Redesigning a nanobody against a bacterial cytidyltransferase-like protein

The target is a bacterial cytidyltransferase-like protein, with this sequence: MIVYTGGTFDLFHVGHVELLKKCKELGEVVVSVNTDEFVLQYKGLKPNVCLEHRIEVLLACRYVDKVIVNEGGKDSKPAILCVKPDIIVVGDDWAPPKNYLKQLSVTQQWLDEHNIKLMFVPYCKKTSSSKIRASCEK

The starting nanobody, numbered sequentially rather than by an antibody scheme, was: QVKLEESGGGLVQAGGSLRLSCAASGSIDDIMVMGWFRQAPGKEREFVADITTFNGKTYYADSVKGRFTIYRDNYKNTVYLQMNSLKPEDTAVYYCNAKSWYYPVSYWGQGTQVTVSS

A model of the two together, with the target as the first chain:
């Protein structure tokens, strides 16, 4: 069972660990990591931790088996097709009313055609990169 | 670095079969996916098939589904393309392609000619 989860994973924290632990309960975990350039374009700010260091931190996490860089930006299909996962996992902060399919640039039909299941898992809301940065500024 | 060596091309009559091989050497642990592209004279290079090193899953271009089968050997450093029911339209140079983990750098073989006569 190959599990795919995508994100920036900036300022790696326990919320990330909880998500990845749930992914690991399902199988082997491949993390797709957003580039600094995509995050800048999408959010208007670069990540606090550069891509190379975010990759190193992720590979040190016991719940991560492999990492791929998401070079498709807003279009997740190239990374997904390279990995060919059985399941894509997202945090429940992307559940309705947010449309995570649009965020990945895929449709339910496309997922079904590729035999890919989508799973939502509880995401820790106690911590975020924004909260960590705000507390460091004090 | 990854080096790719193709073999198995040649001339075959329509309806016939060929098997292409691509052997990878060098930093093979870095390879995420291996596959085949083809380019006919005067046409753009097109995807044919690929297979993941991680879980052995395959994808095929619509034009070859049901006729071509991609697979890996037991050591996962050689990829084969079994081409059955060949048509003149399959005539092309076939290129082995590999993409790496982390930054998906593409590696290309030199190509092997497949010619299908009517």

All the structures and binding effects described here were computed, and none were measured.

The first round changed the binder's Phe54, in CDR2, to Gln, and the result was predicted to bind better. The phenylalanine had rested against Ile2, Glu28, Val30 and Lys66 on the target's strands, a patch that mixes greasy and charged side chains. Glutamine kept only Ile2 as a packing partner, but it added a hydrogen bond to Glu28. Nearby, the binder's Lys57 gained a hydrogen bond to the backbone of target Pro85, and its Pro104 met target Ile68. A neutral amide may suit the edge of a carboxylate better than an aromatic ring does. This design became the template for the next round.

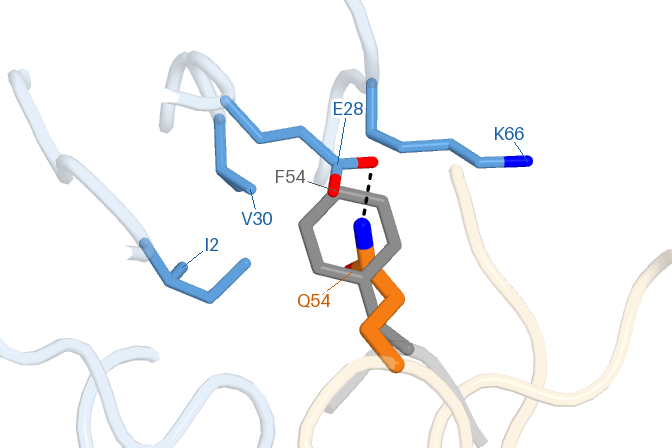
Phe54 to Gln, with the old side chain in gray, the new one in orange, and target residues Ile2, Glu28, Val30 and Lys66 in blue. Dashes in these pictures mark polar contacts in a single prediction; only those that persist from model to model count as bonds in the text.

Round two took Val33 in CDR1 to Thr. The predicted effect was negative. Both side chains only grazed the target's Cys82 and Lys84, so the contacts offer little explanation. Threonine has nearly the shape of valine, with a hydroxyl in place of one methyl, and that polar group may have been poorly accommodated here. Val33 stayed.

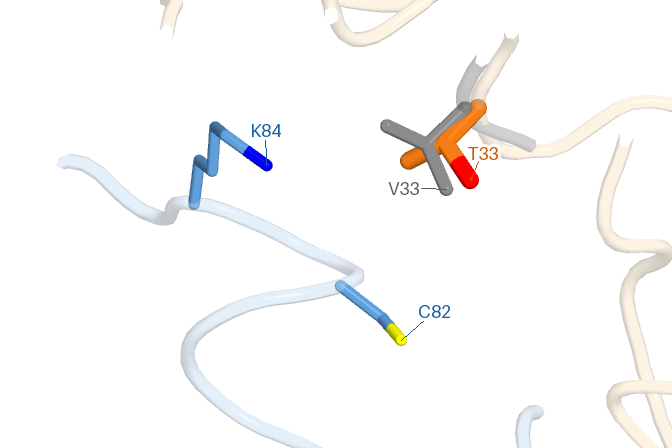
Val33 to Thr, beside the target's Cys82 and Lys84.

Next came Tyr59 to Leu in CDR2, which was computed to be favorable. In the template, the tyrosine lay against the target's His114, whereas the leucine settled against Leu81, another of the target's helical residues. Two leucines make a simple hydrophobic pairing, with no hydroxyl to satisfy, and that may have been the better fit. The change was carried forward.

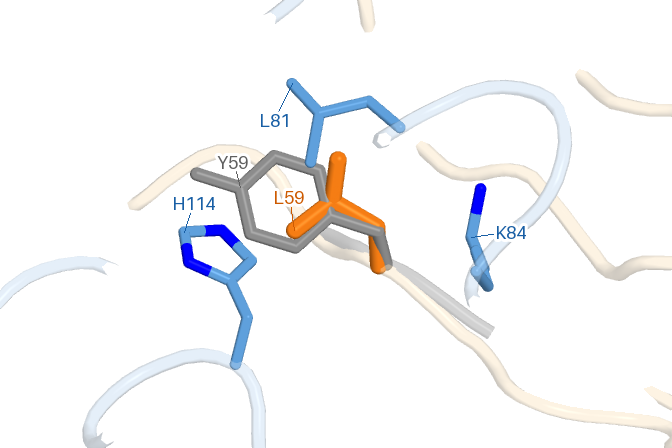
Tyr59 to Leu, with target residues Leu81, Lys84 and His114.

With Ser100 to Met in CDR3, the fourth round gave a design expected to be a stronger binder. Neither residue held a steady contact with the target, but the rest of the loop shifted its contacts. The binder's Pro104 picked up target Val69, while Tyr102 lost its backbone hydrogen bond to that valine and Tyr103 came away from both Val69 and target Leu51. These losses do not explain a gain, so any benefit was perhaps indirect, through the shape of the loop. Met100 joined the template.

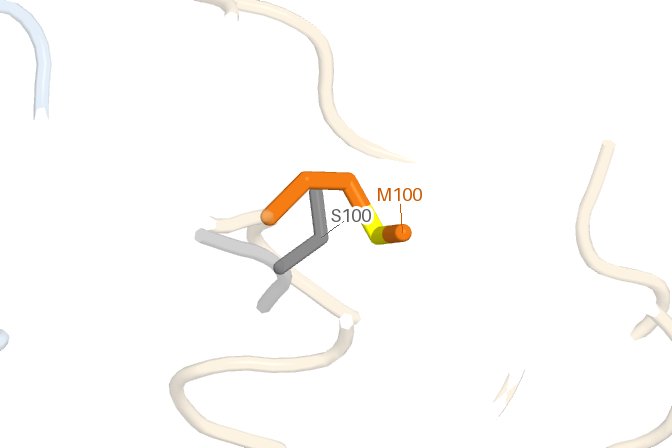
Ser100 to Met, with no target residue close enough to be drawn.

Round five made two changes in CDR2, Thr52 to Asn and Asn55 to His. Together they made the nanobody more likely to bind, by the model. Thr52 had simply leaned on the target's Lys84, but Asn52 formed hydrogen bonds to the backbone of Cys82 and Val83. At position 55, histidine kept the contact with target Ile2, added packing against Lys84, and made its hydrogen bond to the backbone of Val83 where the asparagine had used that of Lys84.

This part of the target is where a helix gives way to a loop. Backbone groups at a helix end often lack partners, and an amide or an imidazole can supply them. The round could not show how the credit divided between the two changes, and both were kept.

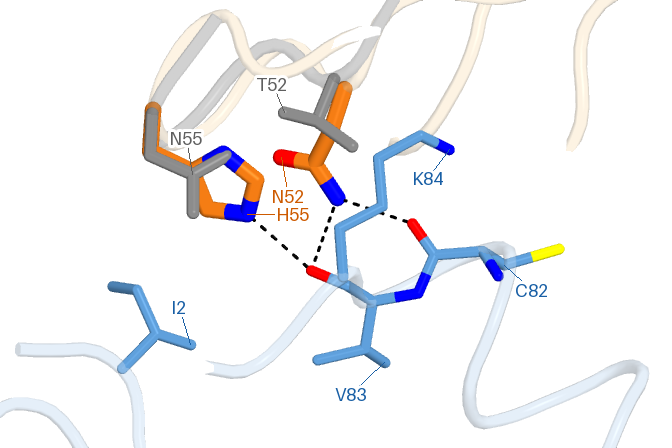
Thr52 to Asn and Asn55 to His, with the target's Ile2, Cys82, Val83 and Lys84.

The sixth round changed His55 to Gln, and this design was predicted to bind far worse. Glutamine still touched the target's Ile2, but it lost the packing on Lys84 and the hydrogen bond to the Val83 backbone. The binder's Asn52 also lost its bond to the Cys82 backbone. New packing of Asn52 on Lys84 and of Gln54 on target Glu28 did not make up for this. The flat, rigid histidine ring probably packs and hydrogen bonds at once in a way that a flexible amide could not, and it may help position Asn52. The template kept His55.

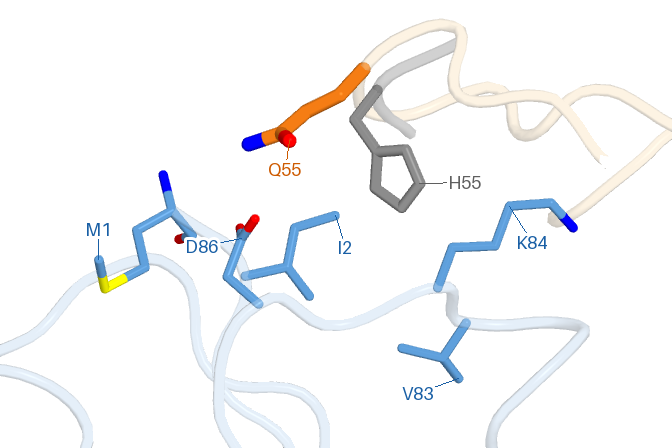
His55 to Gln, among target residues Met1, Ile2, Val83, Lys84 and Asp86.

Thr58 to Lys, also in CDR2, left predicted binding about the same in round seven. Old and new side chains alike made only glancing contact with the target's Lys84, which suggests that this position lies at the margin of the interface. A hydrogen bond appeared between the binder's Tyr102 and target Lys66, with no evident benefit. The change was not adopted.

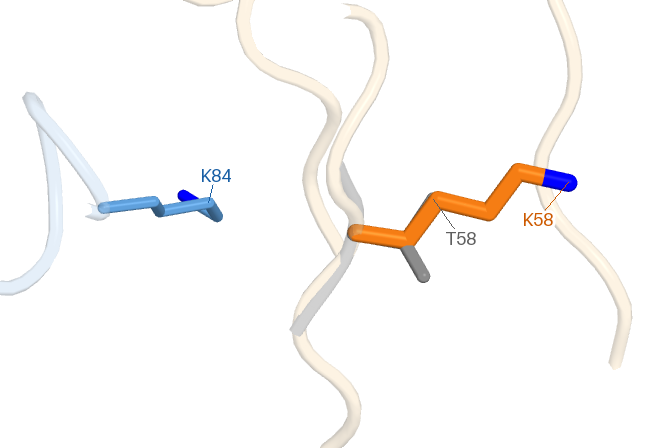
Thr58 to Lys, near the target's Lys84.

Round eight paired Val33 to Leu in CDR1 with Tyr102 to Asn in CDR3, and the combination was computed to be unfavorable. By now Val33 packed against the target's Cys82, and leucine did so too. Tyr102 had packed against the target's Leu59, on a helix, and Val67, on a strand, while also forming a backbone-to-backbone hydrogen bond with Val67. Asparagine kept the hydrogen bond but lost both packing contacts. A short polar side chain may have left that hydrophobic surface uncovered, though the larger residue at 33 could also have been responsible. Neither change was retained.

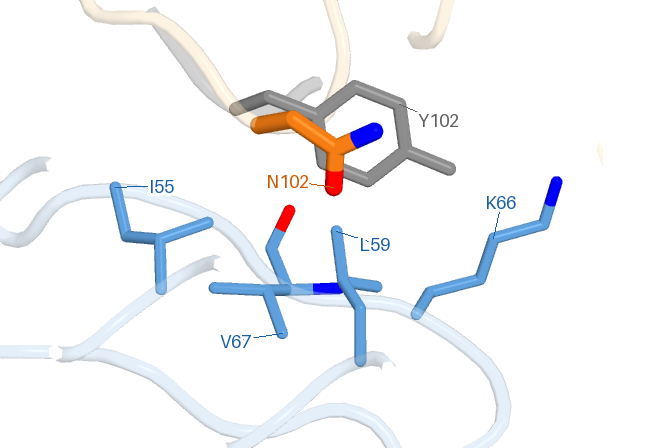
Tyr102 to Asn, with target residues Ile55, Leu59, Lys66 and Val67.

In the ninth round, Pro104 to Lys in CDR3 produced what was expected to be a weaker binder. Lysine packed against the same target residues as proline, Val69 and Glu71, and formed no salt bridge with the glutamate. Across the interface, the binder's Gln54 lost its contact with target Ile2. Proline restricts the backbone, so replacing it may have loosened CDR3 while gaining nothing in return. Pro104 remained in the template.

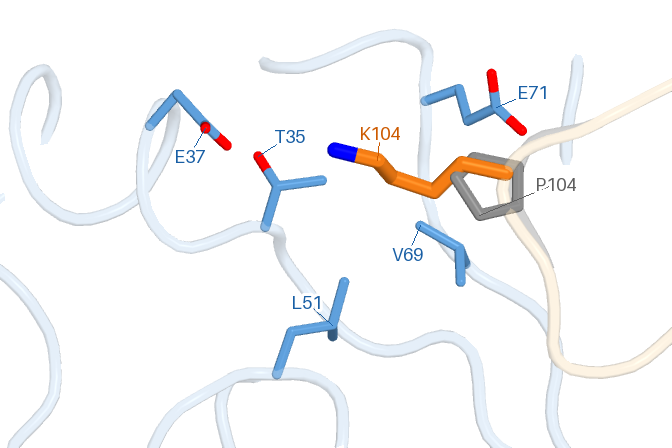
Pro104 to Lys, with the target's Thr35, Glu37, Leu51, Val69 and Glu71.

Round ten changed Gln54 to Lys. By the model, this variant was much less likely to bind. The hydrogen bond to the target's Glu28 became a salt bridge, but the side chain left Ile2 and lay against target Lys66, to which the binder's Tyr102 also gained a hydrogen bond. A positive charge next to another lysine may have cost more than the salt bridge returned. Of the three residues seen at position 54, only glutamine both touched Ile2 and hydrogen bonded to Glu28, and it was kept.

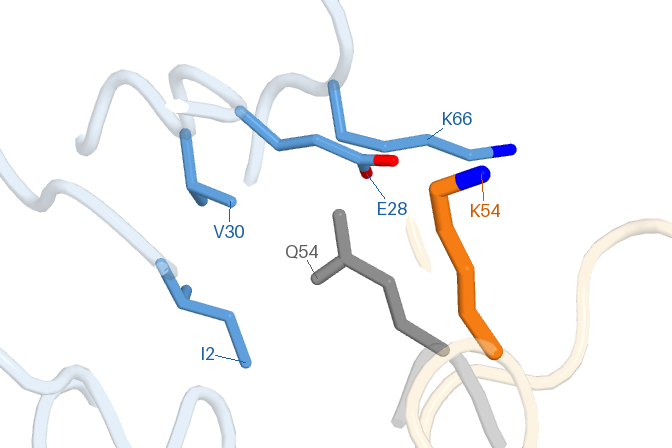
Gln54 to Lys, with target residues Ile2, Glu28, Val30 and Lys66.

The binder's Leu59 went to Phe and its Pro104 to Arg in round eleven, and the predicted effect of the pair was negative. Phenylalanine left the target's Leu81 for His114, much as the earlier tyrosine had been placed. Arginine kept the packing on target Val69 and Glu71, added Leu51, and formed salt bridges with Glu37 and Glu71. The bond from Tyr102 to target Lys66 appeared again as well. Exposed salt bridges often contribute little, because water solvates the separate charges well. Either the return to an aromatic ring or the loss of proline could have outweighed them, and both changes were dropped.

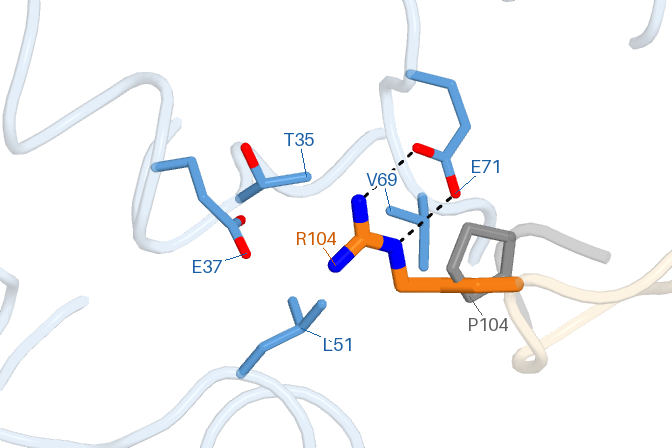
Pro104 to Arg, with the target's Thr35, Glu37, Leu51, Val69 and Glu71.

Round twelve tried Thr58 to Ser, which was computed to be neutral. Serine, like threonine and lysine before it, did no more than brush the target's Lys84. Size and charge seemed to matter little at this position, and the template was unchanged.

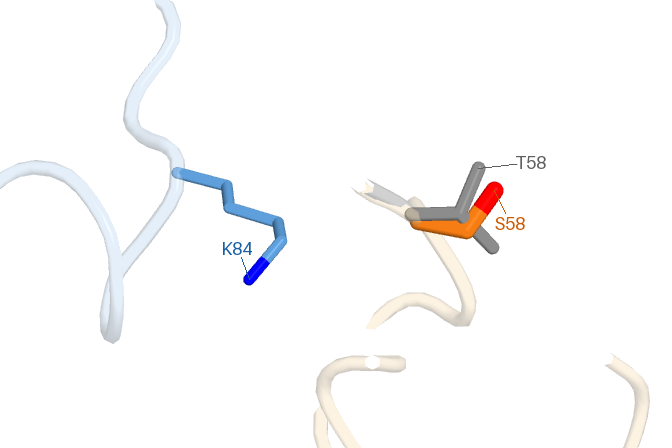
Thr58 to Ser, near the target's Lys84.

Tyr102 to Lys followed in round thirteen and was predicted to bind about as well as the template. Lysine preserved the backbone hydrogen bond with target Val67 and the packing on target Leu59, while trading its packing on Val67 for Ile55. The binder's Tyr103 also reached Ile55. The long hydrocarbon stem of lysine can apparently stand in for a ring on this surface. With no gain, Tyr102 stayed.

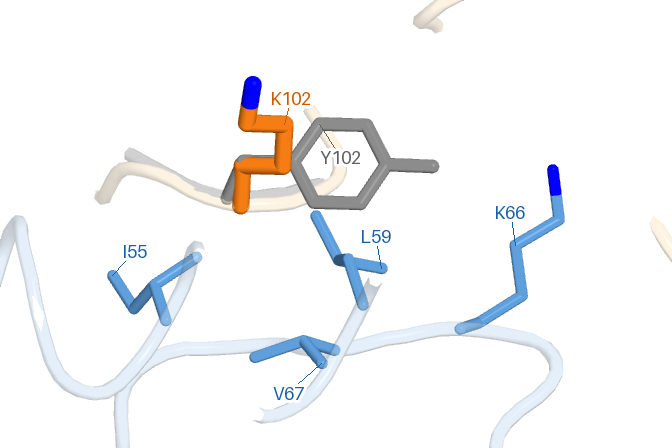
Tyr102 to Lys, with target residues Ile55, Leu59, Lys66 and Val67.

Round fourteen changed Tyr102 to Arg, and the predicted effect was negligible. Arginine likewise held the backbone bond to the target's Val67 and lay against its Leu59. It gave up the packing on Val67 and added a salt bridge to Glu56, for no net advantage. What tyrosine, lysine and arginine shared was the backbone bond and enough length to reach Leu59, which may be what counts here. The template again kept its tyrosine.

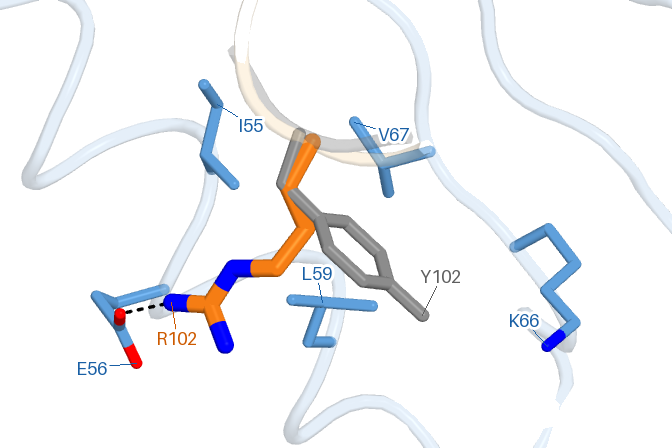
Tyr102 to Arg, with the target's Ile55, Glu56, Leu59, Lys66 and Val67.

Val33 to Met, in round fifteen, was expected to give a much weaker binder. Valine packed against the target's Cys82, while the longer methionine hardly reached it. The hydrogen bond from the binder's Tyr102 to target Lys66 returned without rescuing the design. One weakened contact does not readily explain so large a drop. Taken with the threonine and leucine variants, however, it suggests a site that prefers a compact, nonpolar side chain. Val33 was retained.

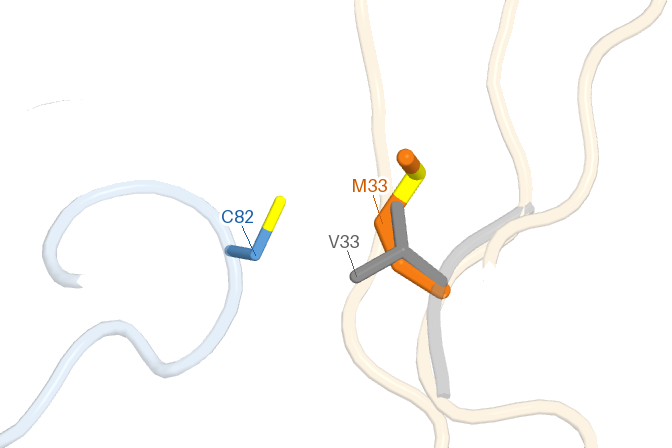
Val33 to Met, beside the target's Cys82.

Round sixteen changed Trp101 in CDR3 to Gln, which was computed to be strongly unfavorable. The tryptophan had spread over Val30, Lys66 and Ile68 on the target's strands. With glutamine, the model could not place the nanobody on the target with any confidence, so there were no reliable new contacts to compare. The broad indole ring probably serves as an anchor that a small polar side chain cannot replace. The change was discarded.

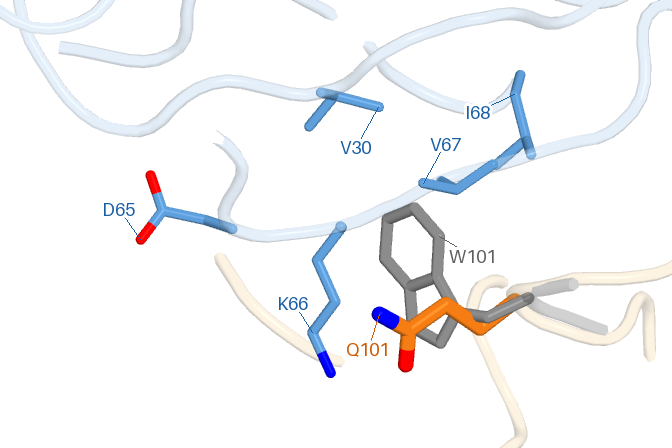
Trp101 to Gln, with the variant laid onto the template's pose beside target residues Val30, Asp65, Lys66, Val67 and Ile68.

The best design overall was the template that emerged from round five, carrying Thr52 to Asn, Phe54 to Gln, Asn55 to His, Tyr59 to Leu and Ser100 to Met. It was predicted to bind far better than the starting nanobody, and its interface was modelled with confidence. Its sequence was: QVKLEESGGGLVQAGGSLRLSCAASGSIDDIMVMGWFRQAPGKEREFVADINTQHGKTLYADSVKGRFTIYRDNYKNTVYLQMNSLKPEDTAVYYCNAKMWYYPVSYWGQGTQVTVSS

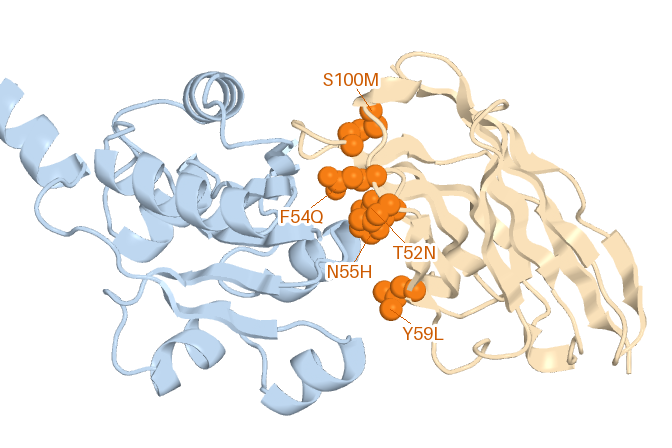
The whole final complex, with the target in pale blue, the binder in pale orange, and the side chains that differ from the start as orange spheres.

For this target, the predictions favor a binder that covers the strands with hydrophobic side chains and meets the neighboring helix end with hydrogen bonds. On the strands, that means Trp101 over the target's Val30, Lys66 and Ile68, and Pro104 against Val69 and Glu71. Position 102 should pair its backbone with target Val67 and carry a side chain long enough to reach target Leu59. At the helix end, the predictions favor Asn52 and His55 bonding to the backbone of the target's Cys82 and Val83, with compact Val33 on Cys82 and an aliphatic leucine at 59 on Leu81. Neutral Gln54 suits the target's Ile2 and Glu28.

The final model also had the binder's Met32 on target Ile68 and Cys82, Lys99 on Cys82, and salt bridges from Asp50 to target Lys84 and from Lys57 to target Asp86, although none of these positions was varied. Met100 was favored without a steady contact, and position 58 was tolerant. The predictions argue against glutamine at 101 or 55, lysine at 54, a polar or longer residue at 33, and giving up Pro104. They also caution against chasing salt bridges, since none of the variants that gained one was predicted to bind better.